Side-chain replacements in a minibinder against a Balneolaceae RelE/ParE family toxin

Target, a type II toxin-antitoxin system toxin (possibly one domain of it): MAEKLPVIWSRESSAKVEEIKAYLLEEWSKKEVESFLKELKSFEDRIELFPKLYPASQKRSNMRKAVITKQQSVIYQVLESTIQIVTILDNRQDN

Starting binder, 82 residues: SEEEQDELLKKIKFQLKQEEKQLKIELIILKEALKESKNKKTRKKIRYEIKQTDEQLKDNRAQLKYVRQEIAERAEEKKKKQ

Predicted complex (target, then binder):
Amino acid sequence: MAEKLPVIWSRESSAKVEEIKAYLLEEWSKKEVESFLKELKSFEDRIELFPKLYPASQKRSNMRKAVITKQQSVIYQVLESTIQIVTILDNRQDN
Amino acid sequence: SEEEQDELLKKIKFQLKQEEKQLKIELIILKEALKESKNKKTRKKIRYEIKQTDEQLKDNRAQLKYVRQEIAERAEEKKKKQ
Repeated sequence: MAEKLPVIWSRESSAKVEEIKAYLLEEWSKKEVESFLKELKSFEDRIELFPKLYPASQKRSNMRKAVITKQQSVIYQVLESTIQIVTILDNRQDN
Repeated sequence: SEEEQDELLKKIKFQLKQEEKQLKIELIILKEALKESKNKKTRKKIRYEIKQTDEQLKDNRAQLKYVRQEIAERAEEKKKKQ
């Protein structure tokens, strides 16, 4: 039985979203920004219902990594009553 | 709604099956490239990519197992409500 868990975006993860949006808009276009946001929303919709869908870290079972696009992955935690978005990894900037 | 959640699960399952297919094809391509490569640096990179692709396939299969279990649990709960 799946009940929605609140998804909480940390200050760091929210800042990463804005940083990625700025990068995509500057180096690509508004279309790429919209695609990224759509993928992010899709991810959020999935985990609020199915928090354990994405694989856990081998070292820490409460930390999970979701590949969102070829260049972005989201790191999140499933807590007792919430889901915490810890950070976003962006390979485009680091190559 | 419960119906929207069931539809989402089926969509996720379909996407994971498509991903599994793509990962298997990618693995075949990488193994073929390894057989044809003679350069030591290139061979090392290909082996690394094979390892990464294999790990992604393991993760994909774990996700499929999770989704199948959720679908089965929801089907069982529906029987109890009726």

The site on the target comprised helical residues Arg46 and Leu49, strand residues Lys65, Ala66, Val67 and Thr69, and loop residues including Phe50, Lys52 to Pro55, Lys70, Asn91 and Arg92. Initially, the binder's first helix lay against Arg46, Leu49, Phe50 and Leu53, and its second against Phe50, Lys52, Leu53 and Pro55. All structures and outcomes were computed, and none was checked by experiment. Each step altered the best design so far, called the template, and was compared with it.

Step 1. The binder received L8V, Y66W and R74L. Leu8 had rested on target Phe50, Tyr66 had covered Phe50, Lys52 and Leu53, and Arg74 had grazed Ala2 and Phe50. The combination was predicted to be severely damaging, and the starting design was retained. No reliable binding arrangement emerged. A shorter residue 8 or a bulkier ring at 66 may have spoiled the fit around Phe50.

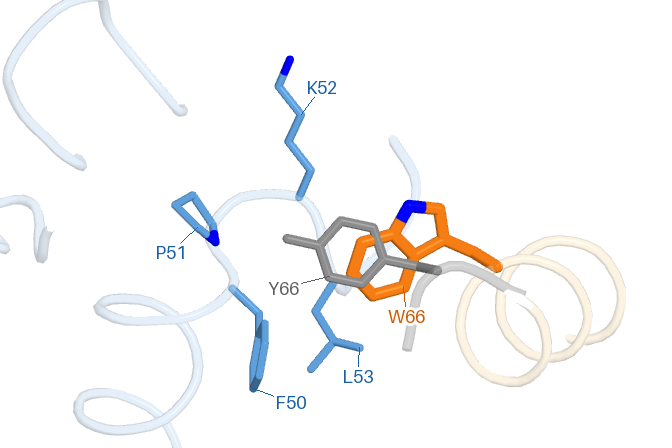
Y66W beside target Phe50, Lys52 and Leu53, with the old side chain gray, the new one orange and target residues blue. In every panel, a dashed line is a polar contact in that particular model; the description keeps to bonds found in a majority of the models.

Step 2. Y48F removed the hydroxyl from a second-helix tyrosine that had no persistent contact with the target. The replacement was predicted to be tolerated, without benefit, and was not adopted. Phe48 was equally unengaged, which probably explained the indifference.

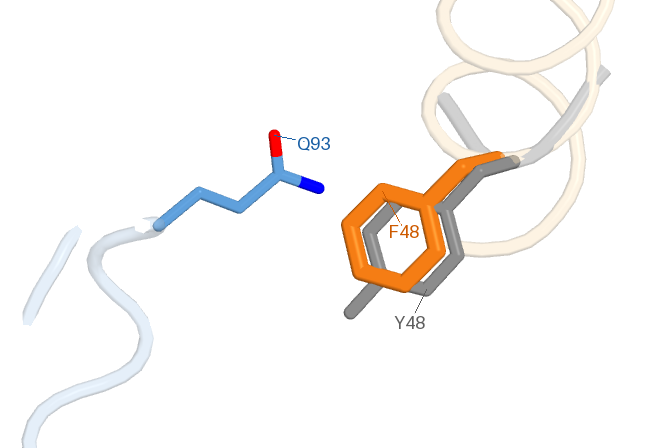
Y48F near target Gln93, with the old binder superimposed on the new pose.

Step 3. E49D and D59Q altered the second helix, where Glu49 had been clear of the target and Asp59 had touched its Pro55. The pair was expected to enhance affinity and became the template. Asp49 remained uninvolved, but Gln59 met target Tyr54, Pro55 and Val67 and hydrogen-bonded to the Val67 backbone. Binder Glu55 gained a salt bridge to Lys65 and contact with Val67, while Ile12 left Leu53. The longer, neutral amide plausibly helped by reaching the strand, although it was not tested alone.

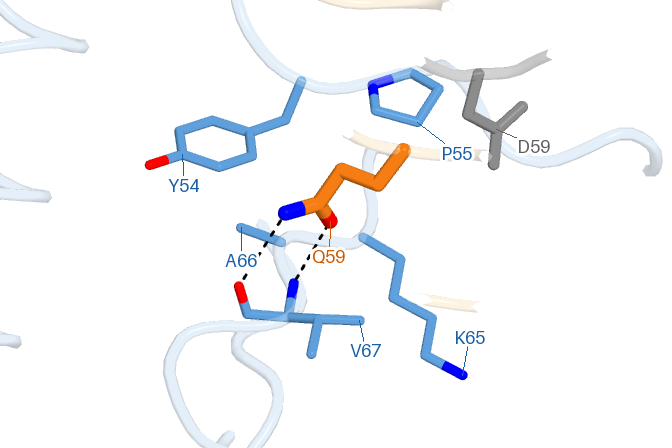
D59Q with target Tyr54, Pro55, Lys65 and Val67.

Step 4. Q52I replaced a second-helix glutamine that had only brushed target Lys70 and Asn91. This was predicted to be advantageous and was carried forward. Ile52 settled against both residues, and binder Gln56 also gained contact with Lys70. A branched hydrocarbon probably suited the aliphatic stem of the lysine better than a flexible amide did.

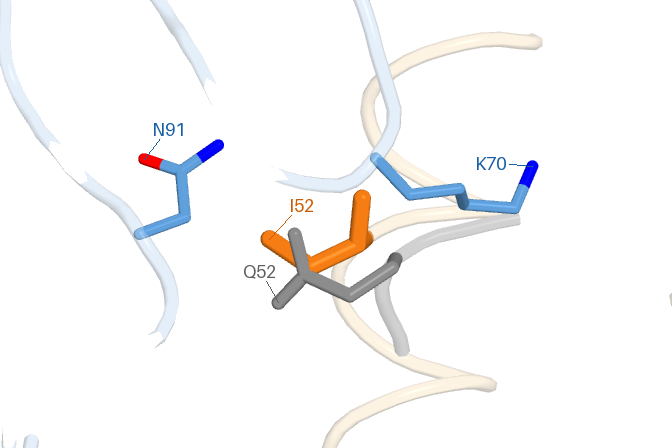
Q52I with target Lys70 and Asn91.

Step 5. L9I, Q56M and K80A were combined. Leu9 had lain on target Phe50, Gln56 had touched Val67 and Lys70 and hydrogen-bonded to the latter, and Lys80 had been away from the interface. Affinity was expected to fall, so the template stood. Ile9 added target Leu49, and Met56 added Thr69 but gave up the hydrogen bond. Binder Val67 and Glu70 met Phe50 and Glu19 paired with Arg46, while the Leu8–Phe50 and Glu55–Lys65 contacts disappeared. Lost polar bonds or altered seating could have been responsible.

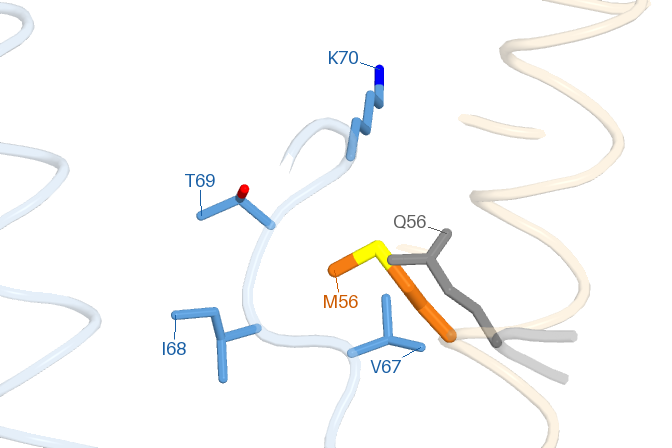
Q56M with target Val67, Thr69 and Lys70.

Step 6. The replacements were L8T, K45D and Q69A, and of the old residues only Leu8 had engaged the target, at Phe50. The set was predicted to be advantageous, and all three entered the template. Thr8 touched target Leu49 and Phe50, whereas Asp45 and Ala69 formed no lasting contacts. Exchanging lysine for aspartate might have suited the basic surface around target Arg92, but the contacts did not settle the cause.

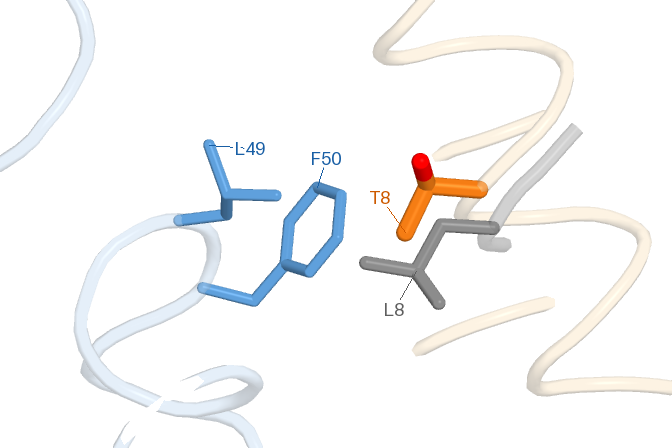
L8T with target Leu49 and Phe50.

Step 7. Q18I and I46L, at positions outside the interface, accompanied Y48F. In this template, Tyr48 had leaned on target Arg92 and hydrogen-bonded to the backbone of Asn91 and Arg92. Together they were expected to enhance affinity and were kept. Phe48 lay against both residues without those bonds, and binder Ile52 gained target Val67. Ile18 and Leu46 stayed off the target. Closer nonpolar packing or a steadier helical fold may have contributed, and no single replacement could be credited.

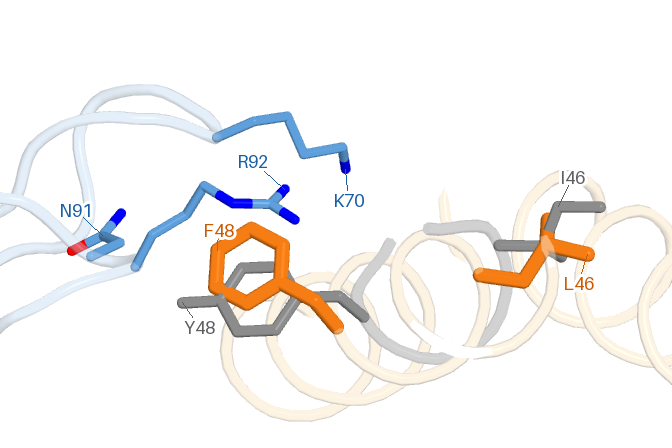
Y48F and I46L, with target Lys70, Asn91 and Arg92.

Step 8. L9I was made alone, at the first-helix leucine resting on target Phe50. The prediction was that it would be damaging, and Leu9 was retained. Ile9 still touched Phe50, and binder Glu19, Val67 and Glu70 gained the same contacts as in step 5. However, the binder-to-target contacts Ile52–Val67, Thr53–Lys70 and Gln59–Pro55 were lost. Branching nearer the backbone apparently shifted the binder at the second helix's expense.

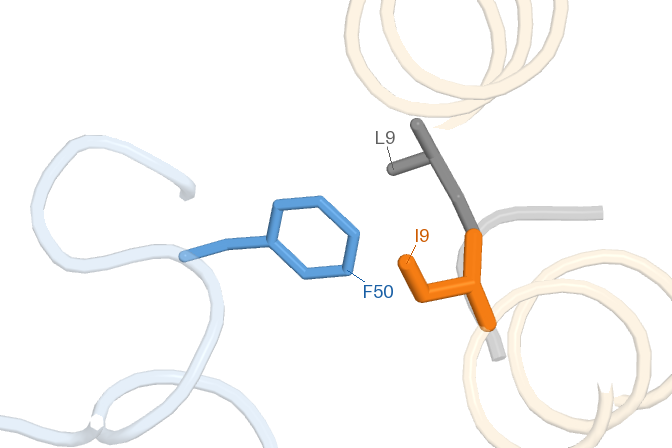
L9I against target Phe50.

Step 9. E55D shortened the binder glutamate that had paired with target Lys65 and touched Val67. Expected affinity was essentially unchanged, and the template remained. Asp55 kept neither contact, suggesting that this salt bridge contributed little.

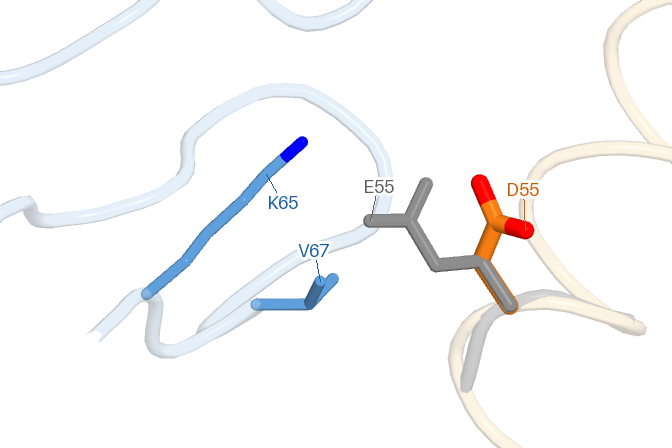
E55D with target Lys65 and Val67.

Step 10. D45A was paired with Q63W. In the template, Asp45 had formed a salt bridge with target Arg92, and Gln63 had sat against Leu53 and Tyr54. A large reduction in affinity was expected, and both were discarded. The complex could not be modelled with confidence. Crowding by the indole, loss of the charge pair, or both might have been the cause.

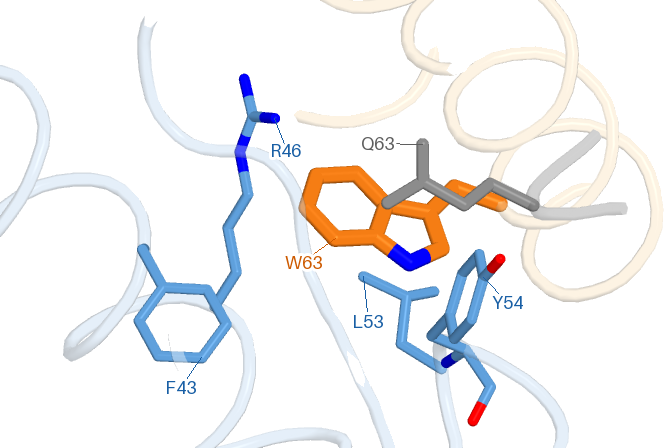
Q63W with target Phe43, Arg46, Leu53 and Tyr54.

Step 11. L9H and Q56I replaced the leucine on target Phe50 and the glutamine that had touched Val67 and hydrogen-bonded to Lys70. They were predicted to be damaging and were not kept. His9 stayed on Phe50, but Ile56 touched only Val67, and the Thr53–Lys70 and Gln59–Pro55 contacts vanished. Binder Glu19, Val67 and Glu70 again engaged the target, suggesting the same shift as with Ile9, now with fewer bonds to Lys70.

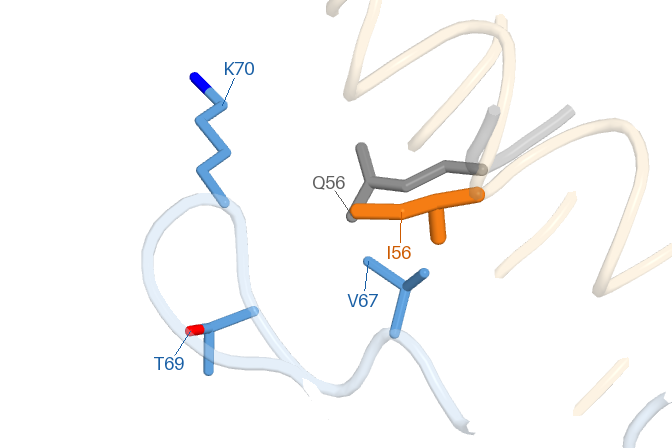
Q56I with target Val67, Thr69 and Lys70.

Step 12. I52A trimmed the binder residue that had spanned target Val67, Lys70 and Asn91. It was expected to reduce affinity, so isoleucine stayed. Ala52 reached only Lys70, and neighbouring Thr53 and Glu55 lost their target contacts. Nonpolar bulk here seemed to support the surrounding interface.

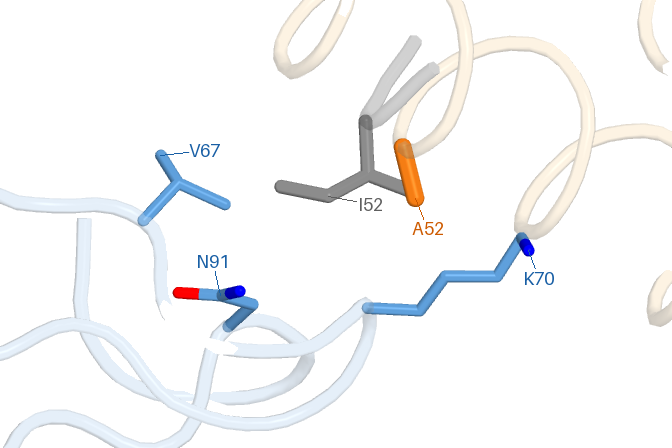
I52A with target Val67, Lys70 and Asn91.

Step 13. T53K and Q63R introduced two positive charges. Thr53 had hydrogen-bonded to target Lys70, and Gln63 had touched Leu53 and Tyr54. The pair was predicted to be damaging and was dropped. Arg63 preserved the contacts of glutamine, but Lys53 made none. Target Lys70 exchanged binder Glu26 and Gln56 for Phe48 and Asp49, while Gln59 gained target Ala66. Repulsion between the lysines could have driven the rearrangement.

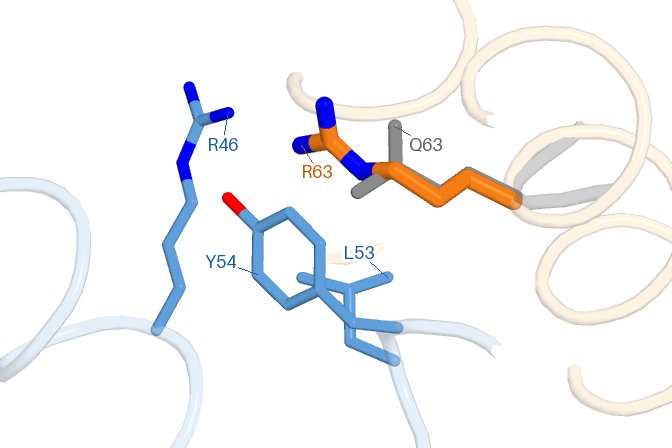
Q63R with target Arg46, Leu53 and Tyr54.

Step 14. Q63R was combined with Y66Q, changing the glutamine beside target Leu53 and Tyr54 and the tyrosine over Phe50, Lys52 and Leu53. Affinity was expected to drop sharply, and the template was retained. No dependable complex was obtained. Because Arg63 had been accommodated in step 13, removal of the aromatic ring was the likelier cause.

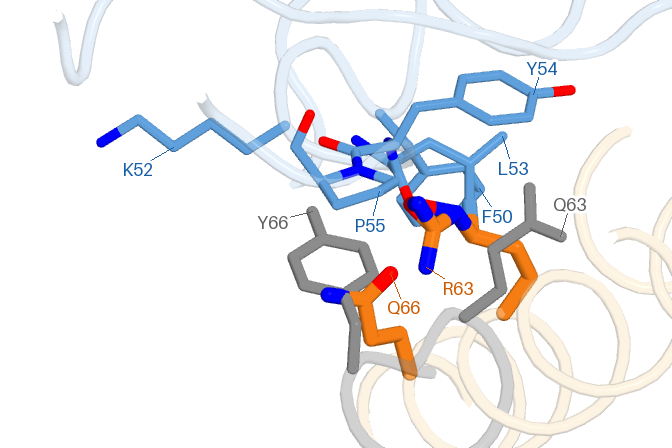
Q63R and Y66Q with target Phe50 and Lys52 to Pro55.

Step 15. F48L exchanged the ring lying on target Asn91 and Arg92 for an aliphatic side chain. It was predicted to be tolerated but offered no gain and was not adopted. Leu48 kept only Arg92, binder Ile52 left target Val67, and binder Asp49 paired with Arg92. The new salt bridge may have offset the lost packing.

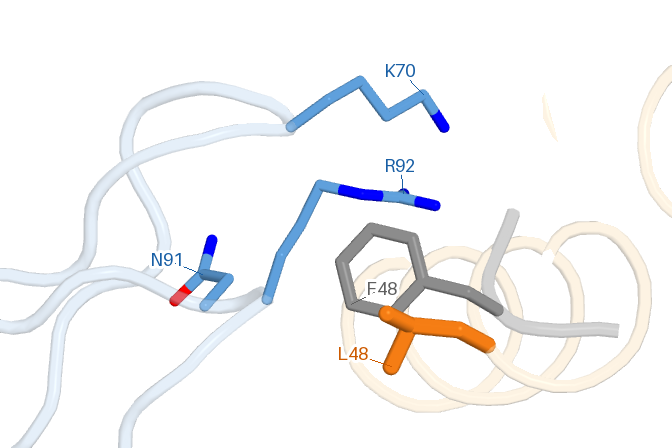
F48L with target Lys70, Asn91 and Arg92.

Step 16. Q59L and Q63L replaced two binder amides. Gln59 had touched target Tyr54, Pro55 and Val67 and bonded to the Val67 backbone, while Gln63 had adjoined Leu53 and Tyr54. The pair was predicted to be highly damaging and was rejected. The binder's placement became uncertain, possibly because leucine could not supply that hydrogen bond.

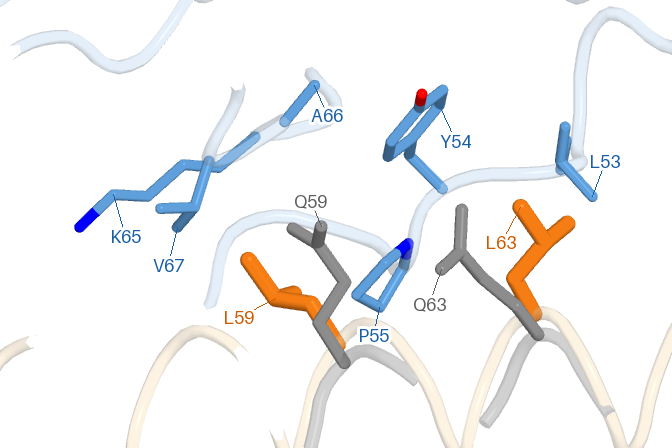
Q59L and Q63L superimposed on the earlier design's pose, with target Leu53, Tyr54, Pro55 and Val67.

Step 17. D45Q and Q59A altered the binder's salt-bridge partner for target Arg92 and its hydrogen-bond partner for the Val67 backbone. They were expected to reduce affinity greatly, and neither was kept. Gln45 disengaged, and Ala59 touched only Pro55. Binder Ile52 left target Val67, and Glu55 left both Val67 and Lys65, although Glu19 gained Arg46. Removing two polar anchors together probably loosened the second helix.

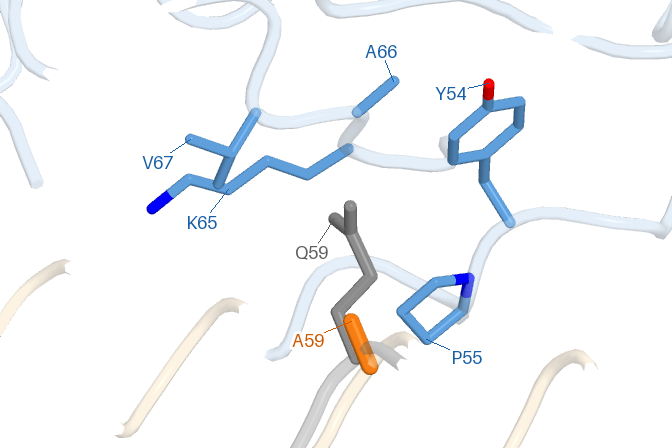
Q59A with target Tyr54, Pro55, Lys65 and Val67.

Step 18. F48Y restored a hydroxyl to the ring on target Asn91 and Arg92, and A62G trimmed an alanine that had skimmed Pro55. The combination was predicted to be damaging, leaving the template in place. Tyr48 kept Arg92 and hydrogen-bonded to the Lys70 backbone, but Gly62 made no contact, and the Ile52–Val67 and Gln59–Pro55 contacts were lost. Glycine may have weakened the helix, or the hydroxyl may have displaced it.

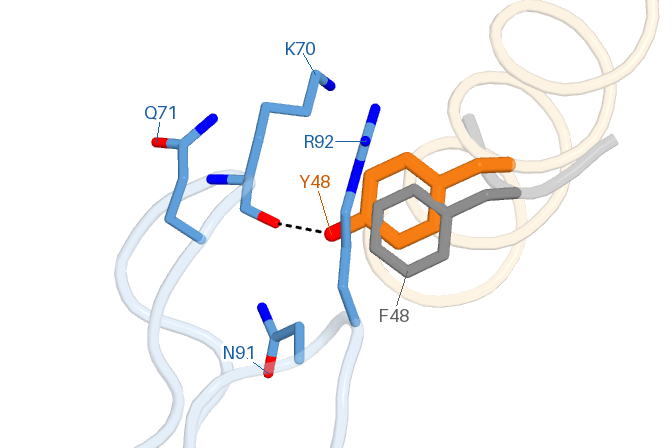
F48Y with target Lys70, Gln71, Asn91 and Arg92.

The best design was that of step 7, carrying L8T, Q18I, K45D, I46L, Y48F, E49D, Q52I, D59Q and Q69A. Its interface was confidently modelled, and its predicted binding was far better than that of the start.

Final binder: SEEEQDETLKKIKFQLKIEEKQLKIELIILKEALKESKNKKTRKDLRFDIKITDEQLKQNRAQLKYVRAEIAERAEEKKKKQ

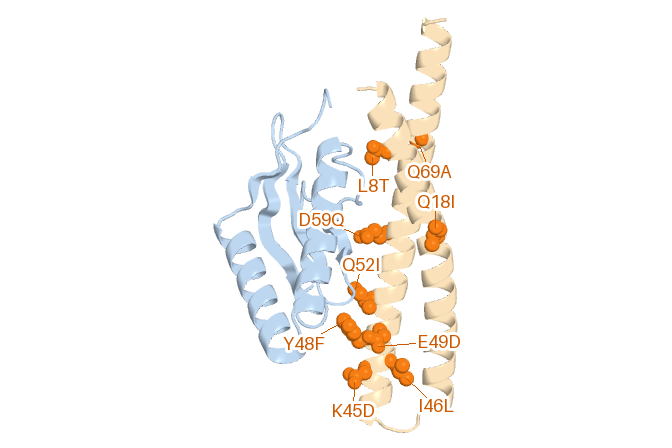
The final complex, with the target pale blue, the binder pale orange and side chains differing from the start as orange spheres.

The predictions favored a binder that covered the target's Phe50 patch and extended its second helix past Val67 to Lys70 and Arg92. Single replacements supported leucine at binder position 9 against Phe50 and a bulky nonpolar residue at 52 against Val67, Lys70 and Asn91. Position 48 accepted phenylalanine or leucine, and the Glu55 salt bridge appeared dispensable.

Combined replacements suggested, less firmly, tyrosine at 66, glutamine at 59 for the Val67 backbone, and glutamine at 63 beside Leu53 and Tyr54. Acidic or hydrogen-bonding partners served the target's basic residues, with binder Asp45 meeting Arg92 and Glu26, Thr53 and Gln56 meeting Lys70. The predictions disfavored isoleucine at 9 and alanine at 52, as well as combinations that removed these polar anchors, replaced Gln63 or Tyr66, placed lysine near target Lys70, or put glycine at 62.